User: The surface this antibody Fv covers is a largely hydrophobic patch of strands and loops, running into the C-terminal tail of the molybdopterin synthase sulfur carrier subunit from Bacillaceae.

Target: MIKVLFFAGLAEQAGQAETEVDFAGRTVEELTEWAIDTHRLSPDSLNGAMVAVNEEFASQSTELTAGDVVAFIPPVSGG

Starting Fv: VH: DVQLQESGPSLVKPSQTLSLTCSVTGDSIEEGYWSWIRKFPGNRLEYMGYVVVLGIVAYNPSLKSRISITRDTSKNQYYLDLNSVTTEDTATYYCANDGEDYWGQGTLVTVSA VL: DIVLTQSPATLSVTPGNSVSLSCRASQSVSDFFHWYQQKSHESPRLLIKAASTLASGIPSRFSGSGSGTDFTLSINSVETEDFGMYFCQQVYGQFFTFGGGTKLEIK

How do they meet?

Model: Heavy-chain CDR2 covers target Phe7, Glu55, Phe57 and Ile73, while both chains surround target Val76. Binder residues carry H: or L: for heavy or light, target residues have no prefix, and numbering is sequential along each chain. All structures and binding changes here are computed predictions, not observations.

User: What does H:p.Val53Thr/H:p.Leu54Asn/L:p.Val91Ile do?

Model: Computed binding goes down sharply from the starting design, our baseline. H:Val53 and H:Leu54 originally cover Phe7, and L:Val91 meets Val76. Polar replacements may suit Phe7 poorly, but the variant cannot be placed reliably.

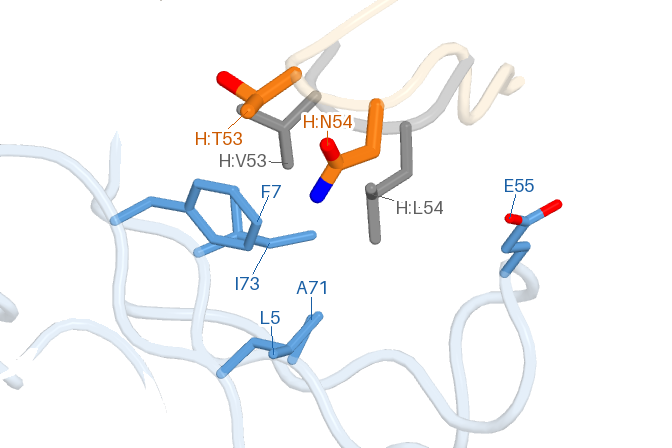
H:p.Val53Thr/H:p.Leu54Asn overlaid on the baseline pose near Phe7 and Ile73, with old side chains gray, new ones orange and target residues blue. Only one of the repeated predictions is pictured each time, with dashes for its possible hydrogen bonds; the text follows the consensus of the predictions, so the two can differ.

User: And L:p.Asp31Ser/L:p.Gln94Glu/L:p.Phe95Pro?

Model: A large predicted loss, with no dependable pose. Of the original residues, only L:Gln94 has substantial contacts, with Met50 and Phe57. A charge there, or proline reshaping the loop, could be responsible.

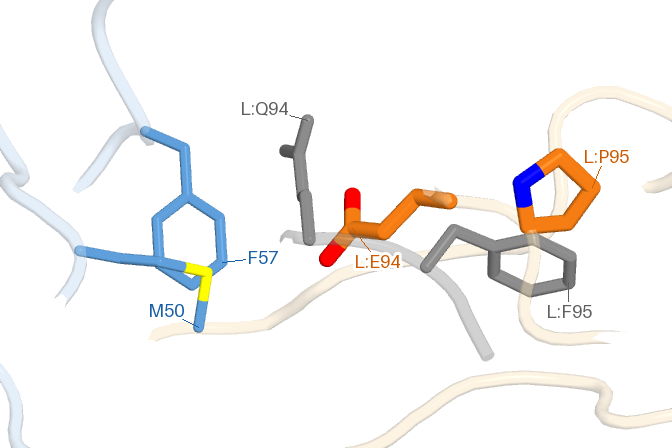
L:p.Gln94Glu/L:p.Phe95Pro overlaid on the baseline pose near Met50 and Phe57.

User: What about H:p.Tyr33Thr/H:p.Gly99Leu?

Model: This is expected to hurt badly. H:Tyr33 lies against Met50, Pro75 and Val76 and hydrogen-bonds to the Pro74 backbone, while H:Gly99 grazes the tail. Threonine probably lacks the reach and leucine may crowd the tail, though the new geometry is uncertain.

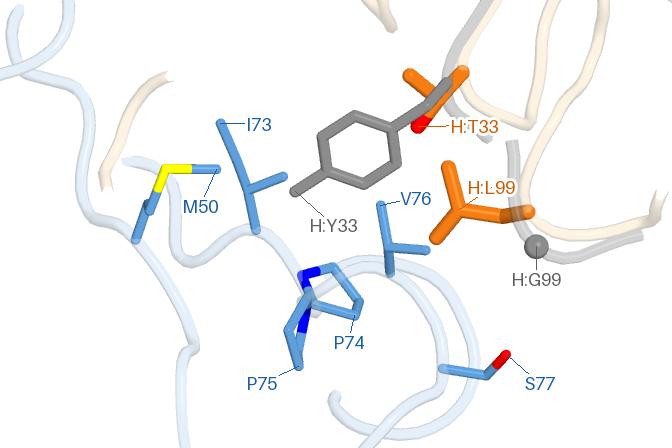
H:p.Tyr33Thr/H:p.Gly99Leu overlaid on the baseline pose near Met50, Pro74 and Val76.

User: H:p.Ile56His alone?

Model: Predicted binding is much weaker. The isoleucine rests against Glu55 and Phe57. The variant has no trustworthy pose, but a polar ring plausibly fits this spot less well than an aliphatic side chain.

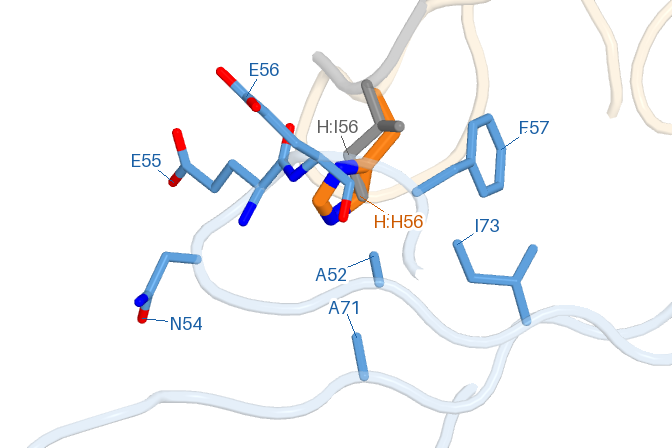
H:p.Ile56His overlaid on the baseline pose near Glu55 and Phe57.

User: How does H:p.Tyr33Trp/H:p.Leu54Asn fare?

Model: Computed binding falls steeply. The edits enlarge the ring beside Met50 and put an amide where leucine covers Phe7. The new contacts are unclear, and either edit could be at fault.

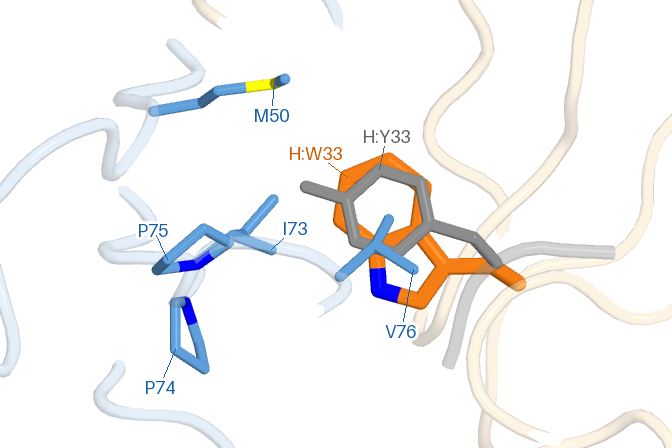
H:p.Tyr33Trp beside Met50, Pro74 and Val76.

User: And H:p.Leu54Val/H:p.Ile56Glu?

Model: A large predicted loss, without a reliable placement. Valine may fall short of Phe7, and glutamate at H:56 may repel Glu55, which the isoleucine touches.

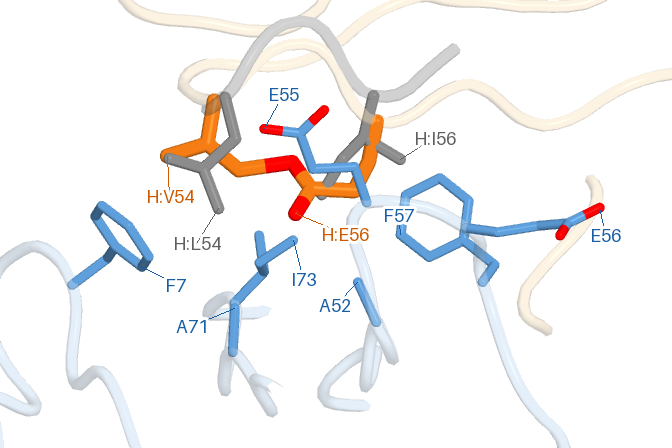
H:p.Leu54Val/H:p.Ile56Glu beside Phe7, Glu55 and Phe57.

User: What happens with H:p.Val52Asp/H:p.Ala58Gly?

Model: Predicted binding is far weaker. H:Val52 sits against Ile73, and H:Ala58 brushes Phe57. Burying a charge is probably costly and glycine may loosen the backbone, but the modelled pose is too uncertain to tell.

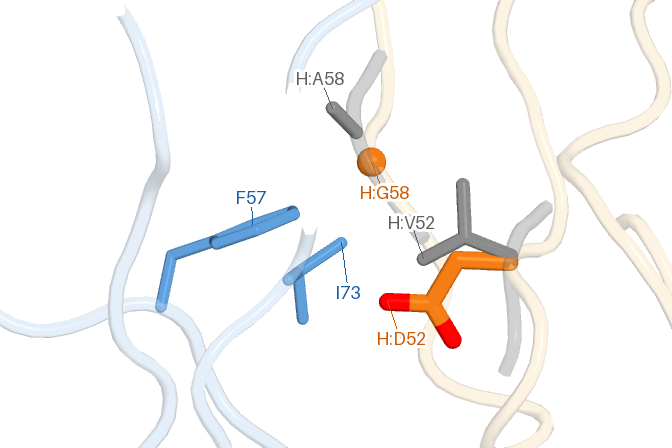
H:p.Val52Asp/H:p.Ala58Gly overlaid on the baseline pose near Phe57 and Ile73.

User: How about H:p.Glu31Asp/H:p.Tyr33Trp/H:p.Leu54Phe?

Model: Computed binding goes down. The shorter H:Asp31 gives up Ala8 and only skims Phe7. H:Trp33 keeps the Pro74 hydrogen bond but loses Pro75, and H:Val52 slips off Ile73. H:Phe54 adds Ala71, apparently too little to compensate.

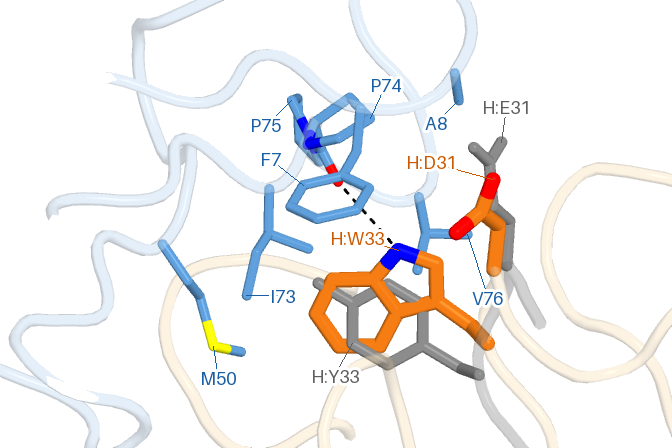
H:p.Glu31Asp/H:p.Tyr33Trp beside Ala8, Met50 and Pro75.

User: What does L:p.Val91Thr do?

Model: It brings a predicted gain and becomes the baseline. Both side chains touch Val76, so the contacts do not explain the difference. Threonine keeps valine's branched shape, and its hydroxyl may suit the local surroundings better.

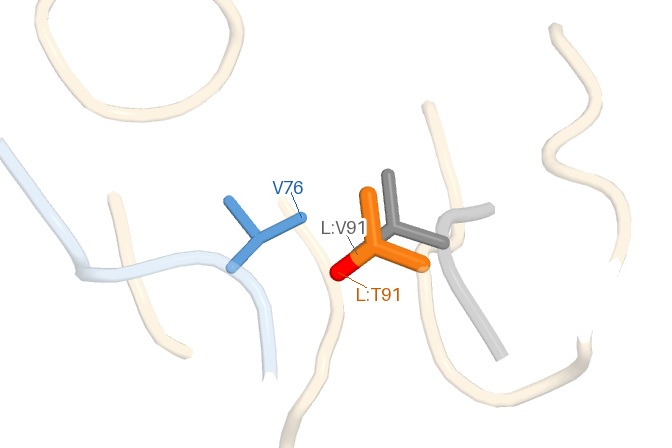
L:p.Val91Thr beside Val76.

User: And H:p.Val57Ile?

Model: Predicted binding is about the same, so the baseline stays. Either residue only brushes target Phe57, leaving an extra carbon little to do. Elsewhere, L:Lys49 loses its packing against Gly78 at no evident cost.

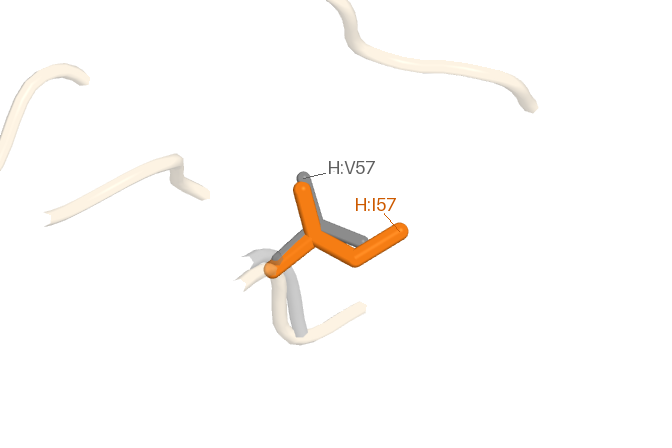
H:p.Val57Ile, with no target residue near enough to draw.

User: What about H:p.Tyr33Trp/L:p.Lys49Asn?

Model: The pair is expected to hurt. Tryptophan retains tyrosine's packing partners but loses the Pro74 hydrogen bond. In the baseline, framework residue L:Lys49 hydrogen-bonds to the backbones of Gly78 and Gly79, whereas the shorter asparagine reaches only Gly78. H:Ala58 also leaves Phe57. Any of these losses could contribute.

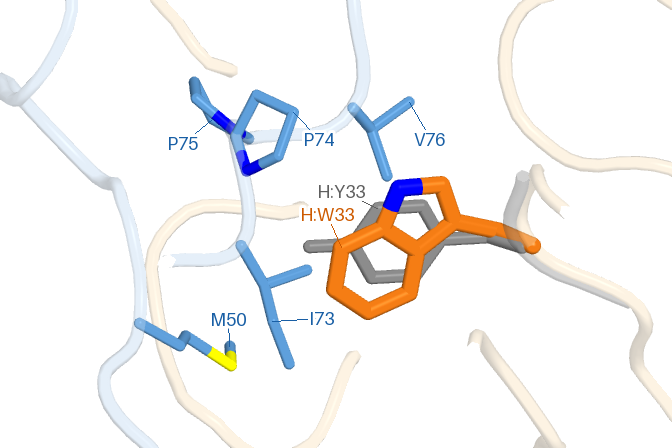
H:p.Tyr33Trp beside Met50, Pro74 and Pro75.

User: H:p.Asp98Thr/L:p.Gln94Ile?

Model: Computed binding goes up, and both edits join the baseline. The partners are unchanged: Val76 for H:98, and Met50 and Phe57 for L:94. Removing a charge and an amide from beside these hydrophobic residues probably makes burial cheaper, though neither edit can be credited alone.

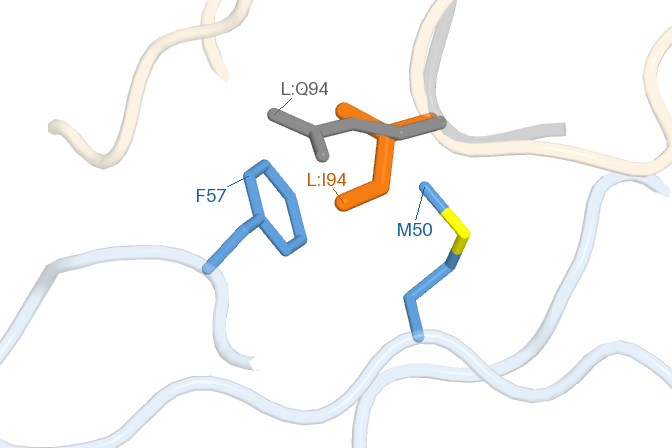
L:p.Gln94Ile beside Met50 and Phe57.

User: How does L:p.Asp31Tyr/L:p.Phe32Glu/L:p.Phe95His fare?

Model: Predicted binding is stronger, and all three are carried forward. L:Phe32 lies against Asn47, Gly48 and Pro75, whereas L:Glu32 hydrogen-bonds to the backbone and side chain of Ser77. L:Lys49 also shifts from Gly78 to Ser77. L:Tyr31 only grazes that serine, and L:95 has no lasting contact before or after. The new hydrogen bonds are a plausible cause, but their effect is not isolated.

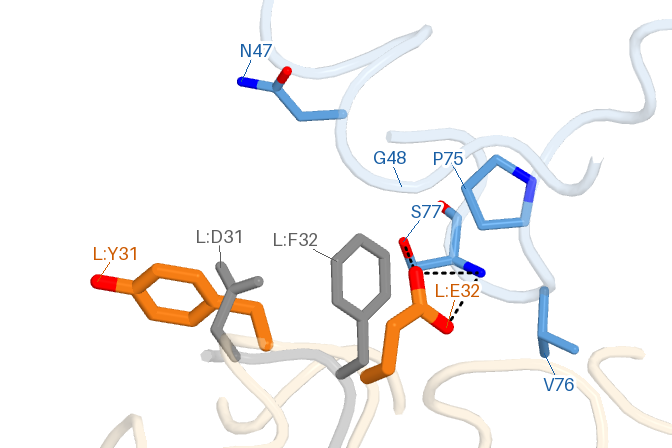
L:p.Asp31Tyr/L:p.Phe32Glu beside Asn47, Pro75 and Ser77.

User: What happens with H:p.Ile56Val?

Model: Computed binding holds roughly level, and the baseline keeps isoleucine. Valine still meets Glu55 and Phe57 and adds Ala52 and Glu56, while H:Leu54 loses Glu55. A smaller branched aliphatic residue seems to serve about equally well.

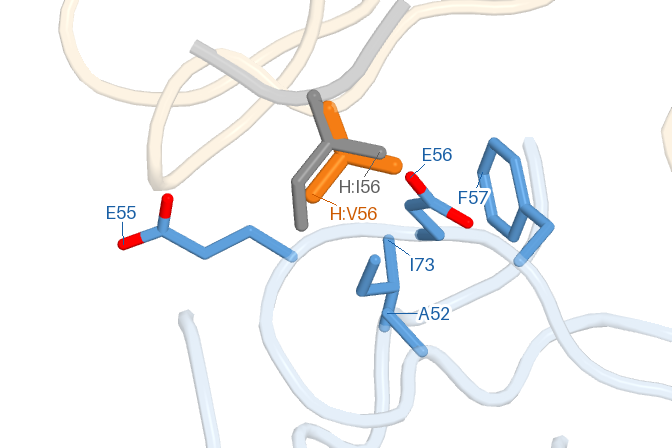
H:p.Ile56Val beside Ala52, Glu55 and Phe57.

User: And H:p.Tyr50Leu/H:p.Val52Ile?

Model: A predicted loss. H:Tyr50 rests against Phe57, but leucine there makes no stable contact. H:Ile52 firms up valine's now marginal contacts with Phe57 and Ile73, and new hydrogen bonds link H:Tyr33 to the Pro75 backbone and L:Tyr92 to Asn47. Losing the aromatic contact may outweigh these additions.

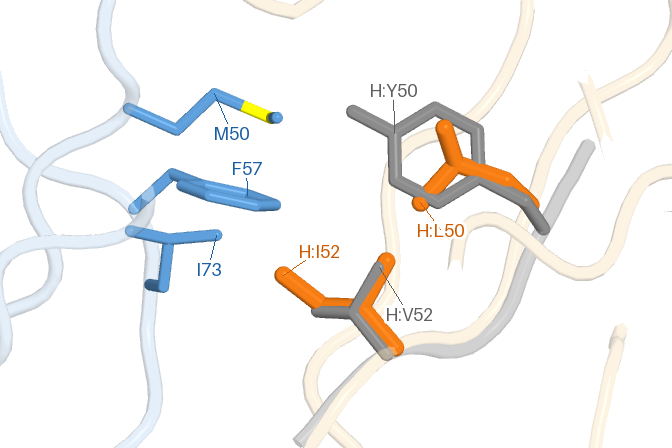
H:p.Tyr50Leu/H:p.Val52Ile beside Phe57 and Ile73.

User: What about H:p.Ile56Tyr?

Model: Computed binding goes down sharply. Tyrosine keeps Glu55 and Phe57 and adds Ala52, Ala71 and Ile73, while H:Leu54 loses Glu55. That loss also occurs with valine, so the contacts alone do not explain the drop. Together with histidine, this suggests that a ring fits poorly here.

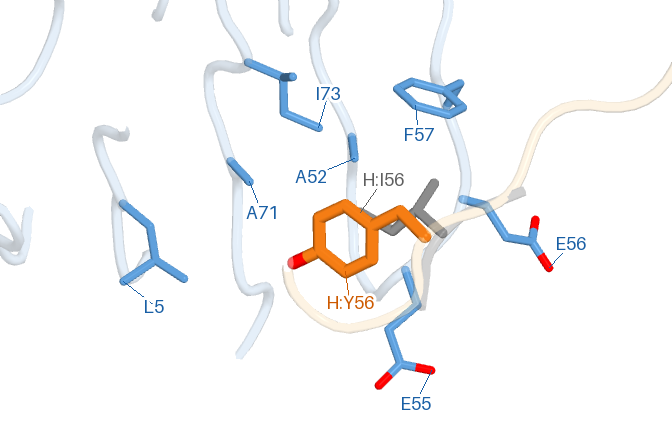
H:p.Ile56Tyr beside Glu55, Phe57 and Ile73.

User: Which design is best overall?

Model: The baseline carrying H:p.Asp98Thr and L:p.Asp31Tyr/L:p.Phe32Glu/L:p.Val91Thr/L:p.Gln94Ile/L:p.Phe95His. Its predicted binding is far stronger than the starting design's, and its interface is modelled with confidence.

Final Fv: VH: DVQLQESGPSLVKPSQTLSLTCSVTGDSIEEGYWSWIRKFPGNRLEYMGYVVVLGIVAYNPSLKSRISITRDTSKNQYYLDLNSVTTEDTATYYCANTGEDYWGQGTLVTVSA VL: DIVLTQSPATLSVTPGNSVSLSCRASQSVSYEFHWYQQKSHESPRLLIKAASTLASGIPSRFSGSGSGTDFTLSINSVETEDFGMYFCQQTYGIHFTFGGGTKLEIK

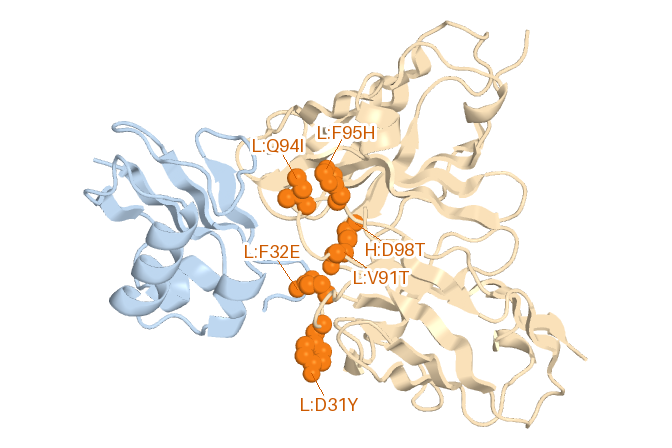
The whole final complex, with the target pale blue, the binder pale orange and side chains that differ from the start as orange spheres.

User: What does this target want from a binder?

Model: The predictions favor hydrophobic cover for its strands: H:Val53 and H:Leu54 over Phe7, aromatic H:Tyr50 against Phe57, and L:Ile94 across Met50 and Phe57. The clearest preference is for isoleucine or valine at H:56, beside Glu55 and Phe57.

Along the tail, they favor H:Tyr33 for packing and a backbone hydrogen bond, small neutral threonines at L:91 and H:98 joining L:Phe96 around Val76, and a hydrogen-bond acceptor such as L:Glu32 facing Ser77. Of the retained edits, only the one at L:91 shows a predicted gain in isolation.

The predictions argue against histidine or tyrosine at H:56. With less certainty, because the edits come in groups, they also disfavor acids at H:52, H:56 or L:94, polar residues over Phe7, and replacing H:Tyr33 or H:Tyr50.